The target is 3-dehydroquinate dehydratase from Rhodobacterales.

Target sequence: MKIGTVGAEGRGETDRLISQAAARLEEEGLRLSGIIKVLQDQPEGSHHCDMDVRVLPSDKTIRITQSLGQGSTGCRLNPAAIADAVASVEAEACTGLSDKADLFVLNKFGPEESEGRGFRTAIATALEQDIPVLVGMSGGADNKTAFAEFSAGLAEALPADVDAIVAWCLDAHRK

The site combines hydrophobic side chains, glycine-rich loops with exposed backbone, and charged residues of both signs. The binder is a helical minibinder of 70 residues.

Starting sequence: SRIIDLVLGNPYADPRILRKYLTEEIDGLTRDQLEIVKEYLHFQMYEADADDDGDILEALYKMVEAKLAQ

Predicted structure:
């Protein structure tokens, strides 16, 4: 059983690295489960708060953000959309039960997961099935401590480098 | 309140300024305002890197969660 983590400096860098690694792994033929951020150029008319996640392996996307209202440039995560994403990740696991995923990917382990909510159960389920896990880490010392306890200290911190992340995932999926 | 005006006007407000305003104003926020600030901080943490800004945002998120639990 293998767990790899990524935590990169820079706004959005962890998400970019994980989504790029996931795309390359799919090109290599791996079946992925979990959730990644959709990487998009900002087309004309899109809102800067627009953040979508993709529920792997399908093309289903969920908008997980919302604005704070008309005239506001502020953003917040949408708790109902996050709950829908969690349910969708769990439903995709059931749909593919005859074909075990090669790798589970979570773009961000953050404060909800630290508190035992969010995607924490989905990660545990993957680990119980001996599926290797790739996790993006949110900042914060308490979040890192919570993840270390959750992973029983068995996680490997990976370099913030797409090639290194992909190589690790390919090795981990061979078991 | 300054914290509410700040989050409404800035998707990526400086965590040090967020800390100042929230520390000063948290006892005066309604539950609806606390939920807005919590979800805003969660958004910022989703985007934050794994450095000092993440530590500040984490502490603020926990402060708001603790207040909501009262």
């Amino acid at each position: 059983m293998k767990i790899g983590t990524v935590g990169a400096e820079g706004r959005g860098e962890t998400d970019r690295l994980i989504s790029q690694a996931a795309a390359r792994l799919e090109e290599e033929g791996l079946r992925l489960s979990g959730i990644i951020k959709v990487l998009q150029d900002q087309p004309e008319g899109s809102h800067h708060c627009d953040m979508d996640v993709r529920v792997l392996p399908s093309d289903k996307t969920i908008r997980i953000t919302q604005s704070l209202g008309q005239g506001s440039t502020g953003c917040r995560l949408n708790p109902a959309a996050i709950a829908d994403a969690v349910a969708s990740v769990e439903a995709e696991a059931c749909t593919g039960l005859s074909d075990k995923a090669d790798l589970f990917v979570l773009n961000k382990f953050g404060p909800e997961e630290s508190e035992g909510r969010g995607f924490r159960t989905a990660i545990a389920t993957a680990l119980e099935q001996d599926i290797p896990v790739l996790v993006g880490m949110s900042g914060g010392a308490d979040n890192k401590t919570a993840f270390a306890e959750f992973s029983a200290g068995l996680a490997e911190a990976l370099p913030a480098d797409v090639d290194a992340i992909v190589a690790w995932c390919l090795d981990a999926h061979r078991k | 309140s300054r914290i509410i005006d700040l989050v409404l006007g800035n998707p990526y407000a400086d965590p040090r300024i967020l800390r100042k305003y929230l520390t000063e104003e948290i006892d005066g926020l309604t539950r609806d305002q606390l939920e807005i600030v919590k979800e805003y901080l969660h958004f910022q943490m989703y985007e934050a890197d794994a450095d000092d800004d993440g530590d500040i945002l984490e502490a603020l998120y926990k402060m708001v969660e603790a207040k909501l639990a009262q």

All structures and effects on binding described here are computed, not measured. Each design mutates the parent sequence, meaning the best one so far.

## Design 1

Problem: What do V7H, G9Y, Y46K and K62Y do together?

Solution: Predicted binding is about the same, so the parent sequence stays. Lys46 gives up tyrosine's packing against target Met51, Ile64 and Leu77, but touches Pro111 and hydrogen-bonds through its backbone to Ser138. His7 loses target Leu68, Tyr9 loses a hydrogen bond to Thr73, and Tyr62 trades a salt bridge with Asp142 for a hydrogen bond. The contacts do not explain this tolerance.

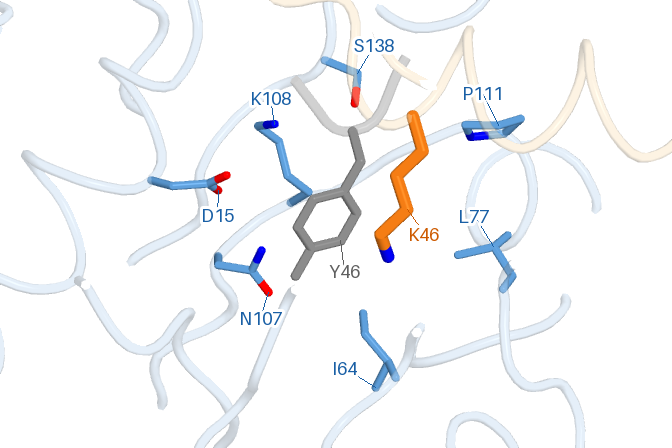
Y46K near target Leu77, Lys108 and Pro111, with the old side chain gray, the new orange and target residues blue. In every panel, a dashed line is a polar contact in that particular model; the text counts only contacts that most of the models share.

## Design 2

Problem: How does the binder fare with K38N, E39L, F43I and G54L?

Solution: The predicted loss is large, and no reliable bound arrangement emerges. In the parent sequence, Phe43 lies against target Met51, Thr65, Cys75, Arg76 and Leu77, while Glu39 pairs with target Arg76. Losing that ring and charge may be responsible, though neither mutation is tested alone.

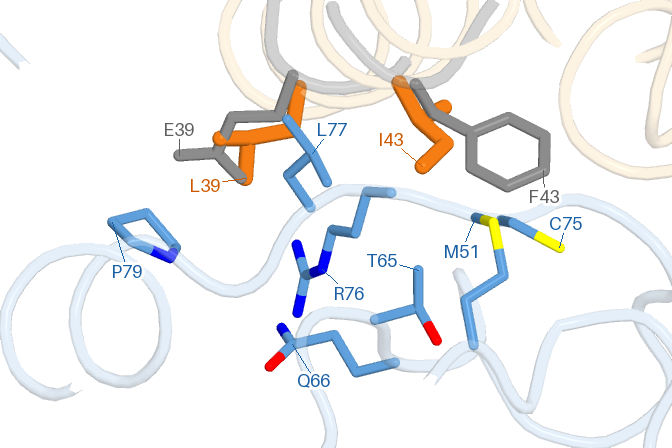
F43I and E39L near target Met51, Arg76 and Leu77.

## Design 3

Problem: What follows from E58R alone?

Solution: A large predicted gain makes this the parent sequence. Glu58, in the binder's fourth helix, hydrogen-bonds to the target backbone but sits near the like-charged Asp142. Arginine instead forms salt bridges with target Asp142 and Glu115, while binder Asp49 and Asp51 gain bonds to the target backbone. Reduced repulsion and these nearby adjustments may both help in this sequence.

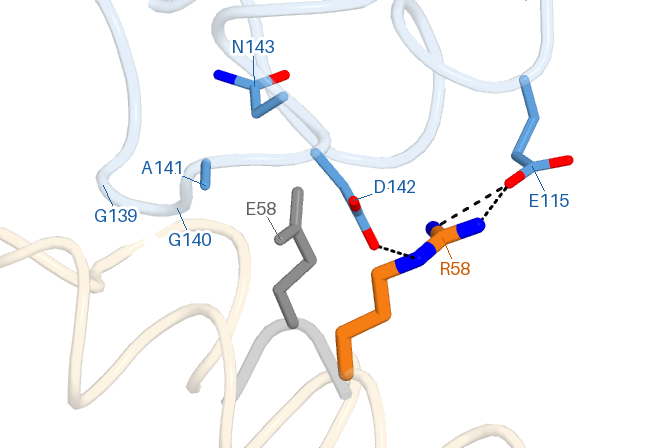
E58R near target Glu115 and Asp142.

## Design 4

Problem: Does N10S make a difference?

Solution: Predicted binding is weaker, so Asn10 stays. This binder loop residue only grazes target Thr73, and serine brushes Thr73 and Gly74. Such faint contacts leave the loss unexplained.

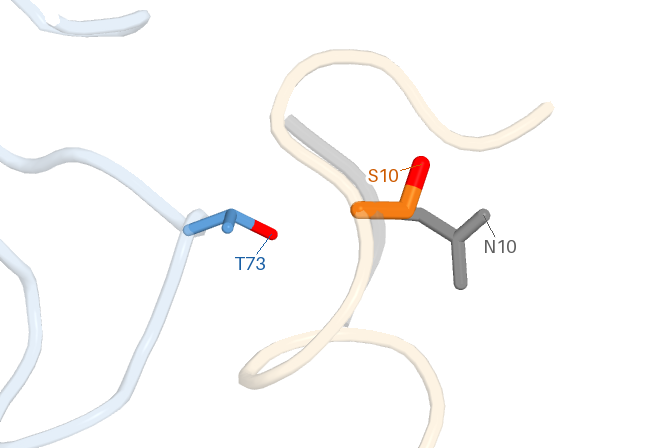
N10S near target Thr73.

## Design 5

Problem: What happens with Y12F, Y46N, A48K and D51E?

Solution: Predicted binding is much weaker, and the binder cannot be placed with confidence. In the parent sequence, Tyr46 rests against target Leu77, Lys108 and Pro111, while binder Ala48 and Asp51 bond to the backbone of target Gly139 and Gly140. Removing the ring or crowding that loop could each be costly.

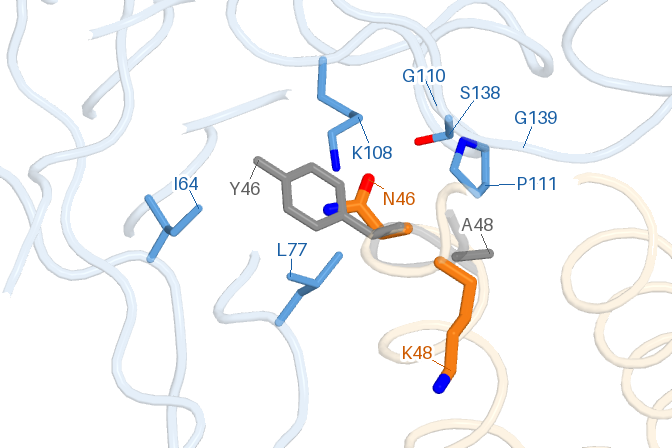
Y46N and A48K near target Leu77, Lys108 and Gly139.

## Design 6

Problem: How do I36F and Y40V affect the interface?

Solution: They bring a predicted loss. Both original residues, in the binder's third helix, touch target Leu68. Phe36 keeps that contact and reaches target Arg76, but the smaller Val40 loses it, as does binder Leu8. Poorer coverage of this hydrophobic side chain is a plausible cause.

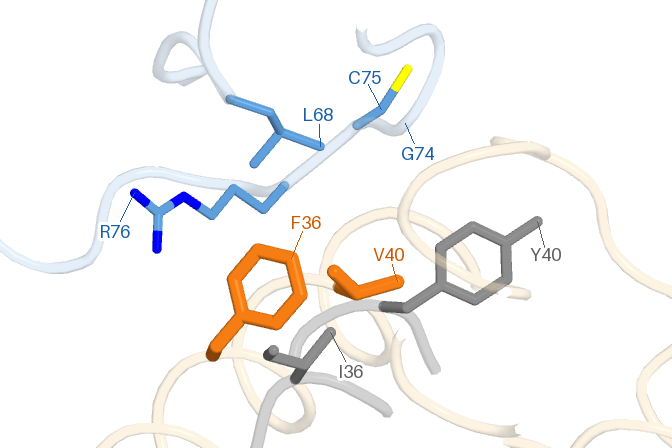
I36F and Y40V near target Leu68 and Arg76.

## Design 7

Problem: What is the effect of H42R?

Solution: Predicted binding is essentially unchanged, and His42 stays. Histidine hydrogen-bonds to target Glu112. Arginine forms salt bridges with Glu112 and Glu115 but approaches the target's positive Arg117. Binder Arg58 and Lys62 also lose their bridges to Glu115, so the changes may cancel.

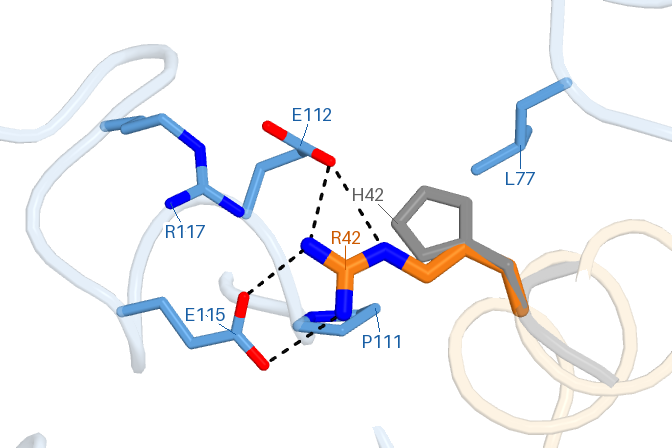
H42R near target Glu112, Glu115 and Arg117.

## Design 8

Problem: What comes of pairing Y46I with D51G?

Solution: The result is a large predicted loss. Ile46 still touches target Leu77, but loses the packing with Lys108 and Pro111 and the hydrogen bond to Asn107. Gly51 lacks the carboxylate that engages target Lys144 and the Gly140 backbone. Either mutation, or both, could account for the drop.

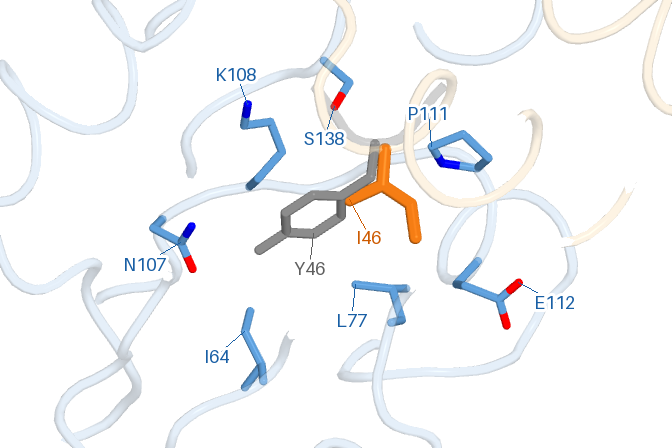
Y46I near target Leu77, Asn107 and Lys108.

## Design 9

Problem: Where do L8H, M45V, A48N and R58H lead?

Solution: They lead to weaker predicted binding. His58 touches target Asp142 without arginine's salt bridges, and His8 loses a backbone bond to target Gly74. Val45 and Asn48 preserve their contacts, but binder Asp49 lets go of target Gly10 and Arg11. The cost may be spread over several lost polar contacts.

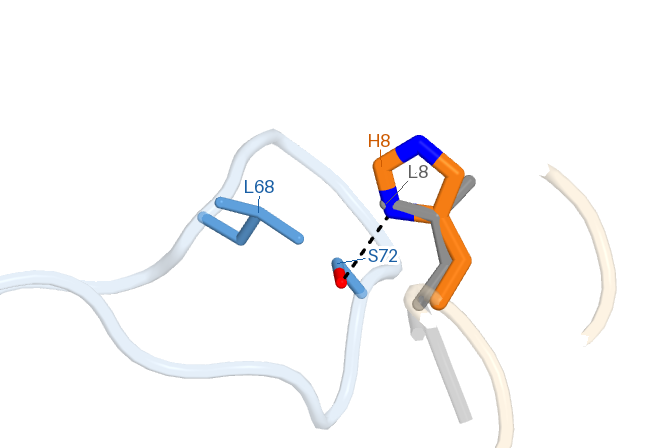
L8H near target Leu68 and Ser72.

## Design 10

Problem: What do Y46W, E47D, A50T and R58T change?

Solution: Predicted binding holds about level, and the parent sequence remains. Trp46 covers target Met51, Ile64, Leu77, Lys108 and Pro111, suggesting room for a larger ring. Asp47 keeps the bridge to target Lys108, and Thr50 reaches target Glu9. The added packing may offset any cost of Thr58, which makes almost no contact.

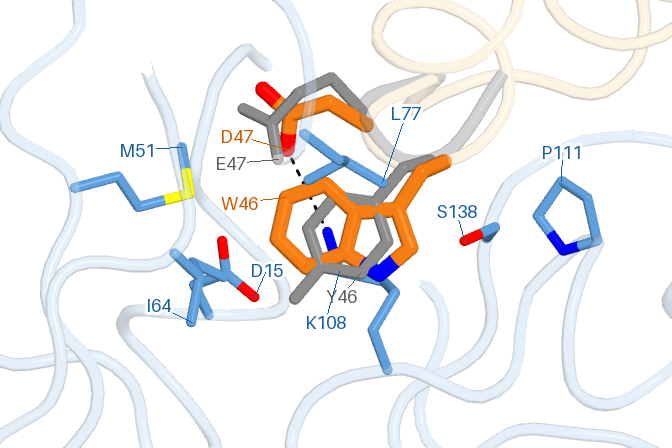
Y46W and E47D near target Met51, Leu77 and Lys108.

## Design 11

Problem: How does R58N fare on its own?

Solution: There is no clear predicted change, so Arg58 stays. Asparagine replaces the salt bridges with hydrogen bonds to the side chain and backbone of target Asp142. A positive charge therefore seems unnecessary here.

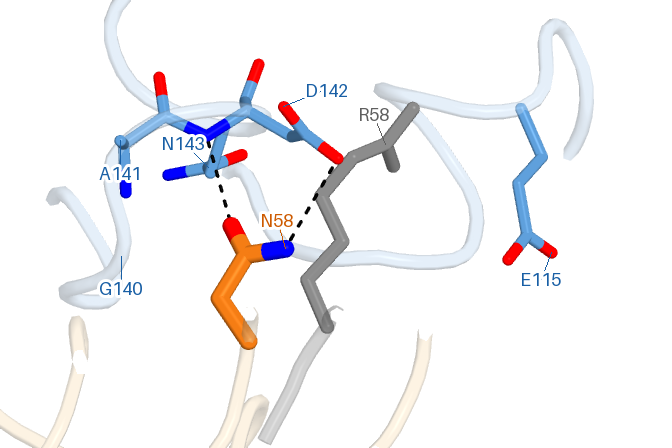
R58N near target Glu115 and Asp142.

## Design 12

Problem: What results from Y12I with R58K?

Solution: The pair gives a predicted loss. Ile12 still touches target Arg11, and Lys58 keeps both of arginine's salt bridges. Binder Lys62 loses its bridge to target Glu115, but that also happens without penalty in designs 7 and 10, so the contacts offer no clear explanation.

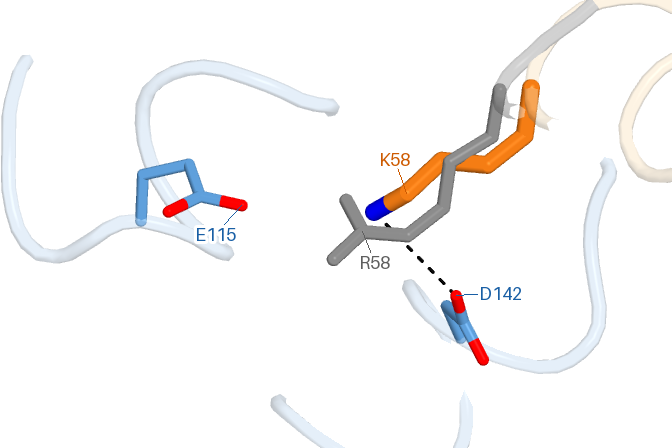
R58K near target Glu115 and Asp142.

## Design 13

Problem: How does the binder respond to P11N and Y40F?

Solution: Predicted binding is stronger, and both mutations join the parent sequence. In the binder loop, Pro11 touches target Thr73, whereas Asn11 touches target His47 and bonds through its backbone to target Arg11. Unlike proline, asparagine has a backbone NH and more freedom to turn, which may help. Phe40 keeps a ring against target Leu68. The two contributions cannot be separated.

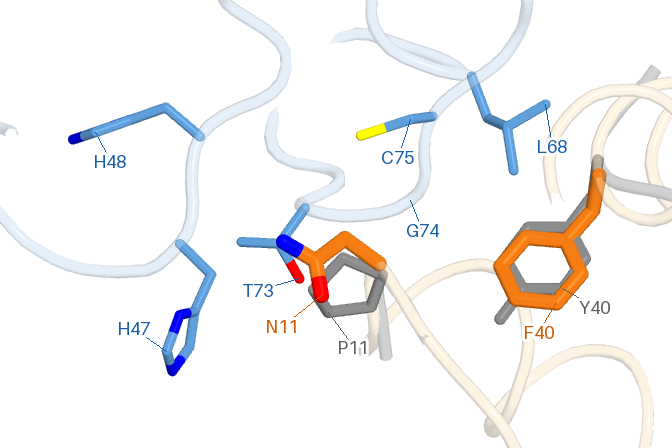
P11N and Y40F near target His47, Leu68 and Thr73.

## Design 14

Problem: What happens when H42Y, A50L, D55N and R58E are combined?

Solution: A predicted gain carries all four into the parent sequence. Tyr42 keeps histidine's contacts and adds packing with target Leu77 and hydrogen bonds to Arg117 and the Glu112 backbone. Leu50 reaches target Glu9. Asn55 keeps its bond to target Ala141 while removing a negative charge near Asp142. That may make the returning Glu58 easier to accommodate, as it regains its bonds to the target backbone despite the repulsion.

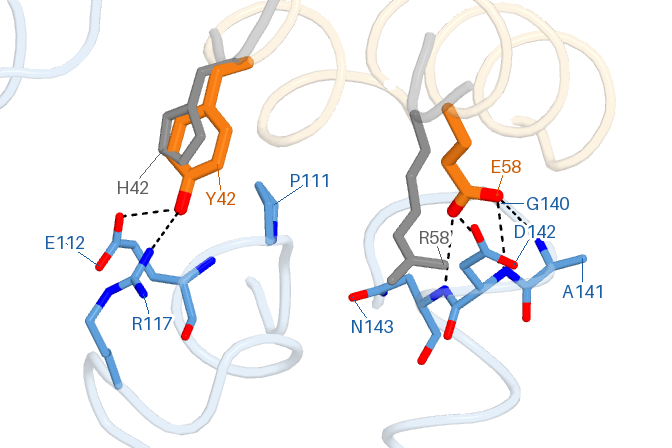
H42Y and R58E near target Glu112, Arg117 and Asp142.

## Design 15

Problem: What is the outcome of N11P, Y42K, L50D and E58S?

Solution: Predicted binding is weaker, and none is kept. Lys42 pairs with target Glu112 and Glu115, but loses Leu77 and sits near the positive Arg117. Asp50 puts an acid beside target Glu9, Ser58 lacks glutamate's bonds to the target backbone, and Pro11 loses a bond to target His48. Repulsion and lost hydrogen bonds may both contribute.

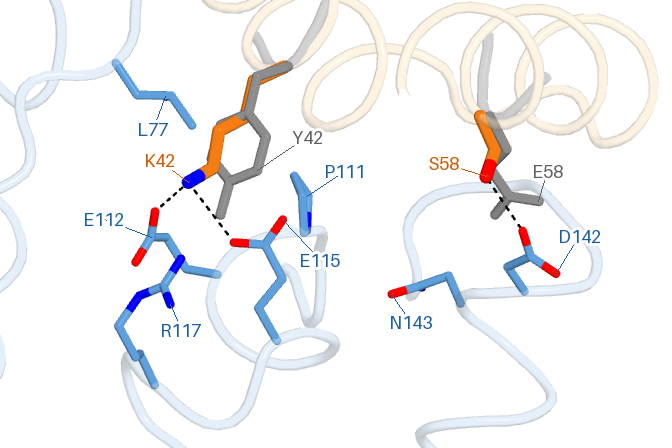
Y42K and E58S near target Glu112, Arg117 and Asp142.

## What the target wants

The best overall is design 14, with much stronger predicted binding than the start and a confidently modelled interface. It carries P11N, Y40F, H42Y, A50L and D55N.

Final sequence: SRIIDLVLGNNYADPRILRKYLTEEIDGLTRDQLEIVKEFLYFQMYEADLDDDGNILEALYKMVEAKLAQ

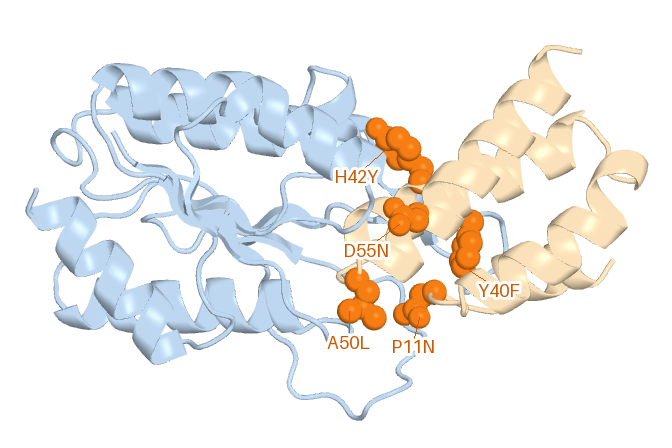
The final complex, with the target pale blue, the binder pale orange and side chains that differ from the start as orange spheres.

The predictions favor an aromatic face on the binder's third helix. Phe43 and a large ring at position 46 cover the target around Met51 and Leu77, Tyr42 combines packing with hydrogen bonds, and Ile36 and Phe40 cover target Leu68. Around this core, binder Glu39, Asp49 and Asp51 pair with target Arg76, Lys108 and Lys144, respectively.

At the edges, the favored binder has asparagines at positions 10, 11 and 55 and leucine at 50. Position 58 depends on context: arginine and asparagine perform alike, while glutamate appears in the best design alongside a neutral position 55.

The predictions disfavor designs that strip rings from the core together with nearby acidic side chains, or that add like-charge pairs. Most of this evidence comes from combined mutations, and an extra salt bridge does not by itself ensure a predicted gain.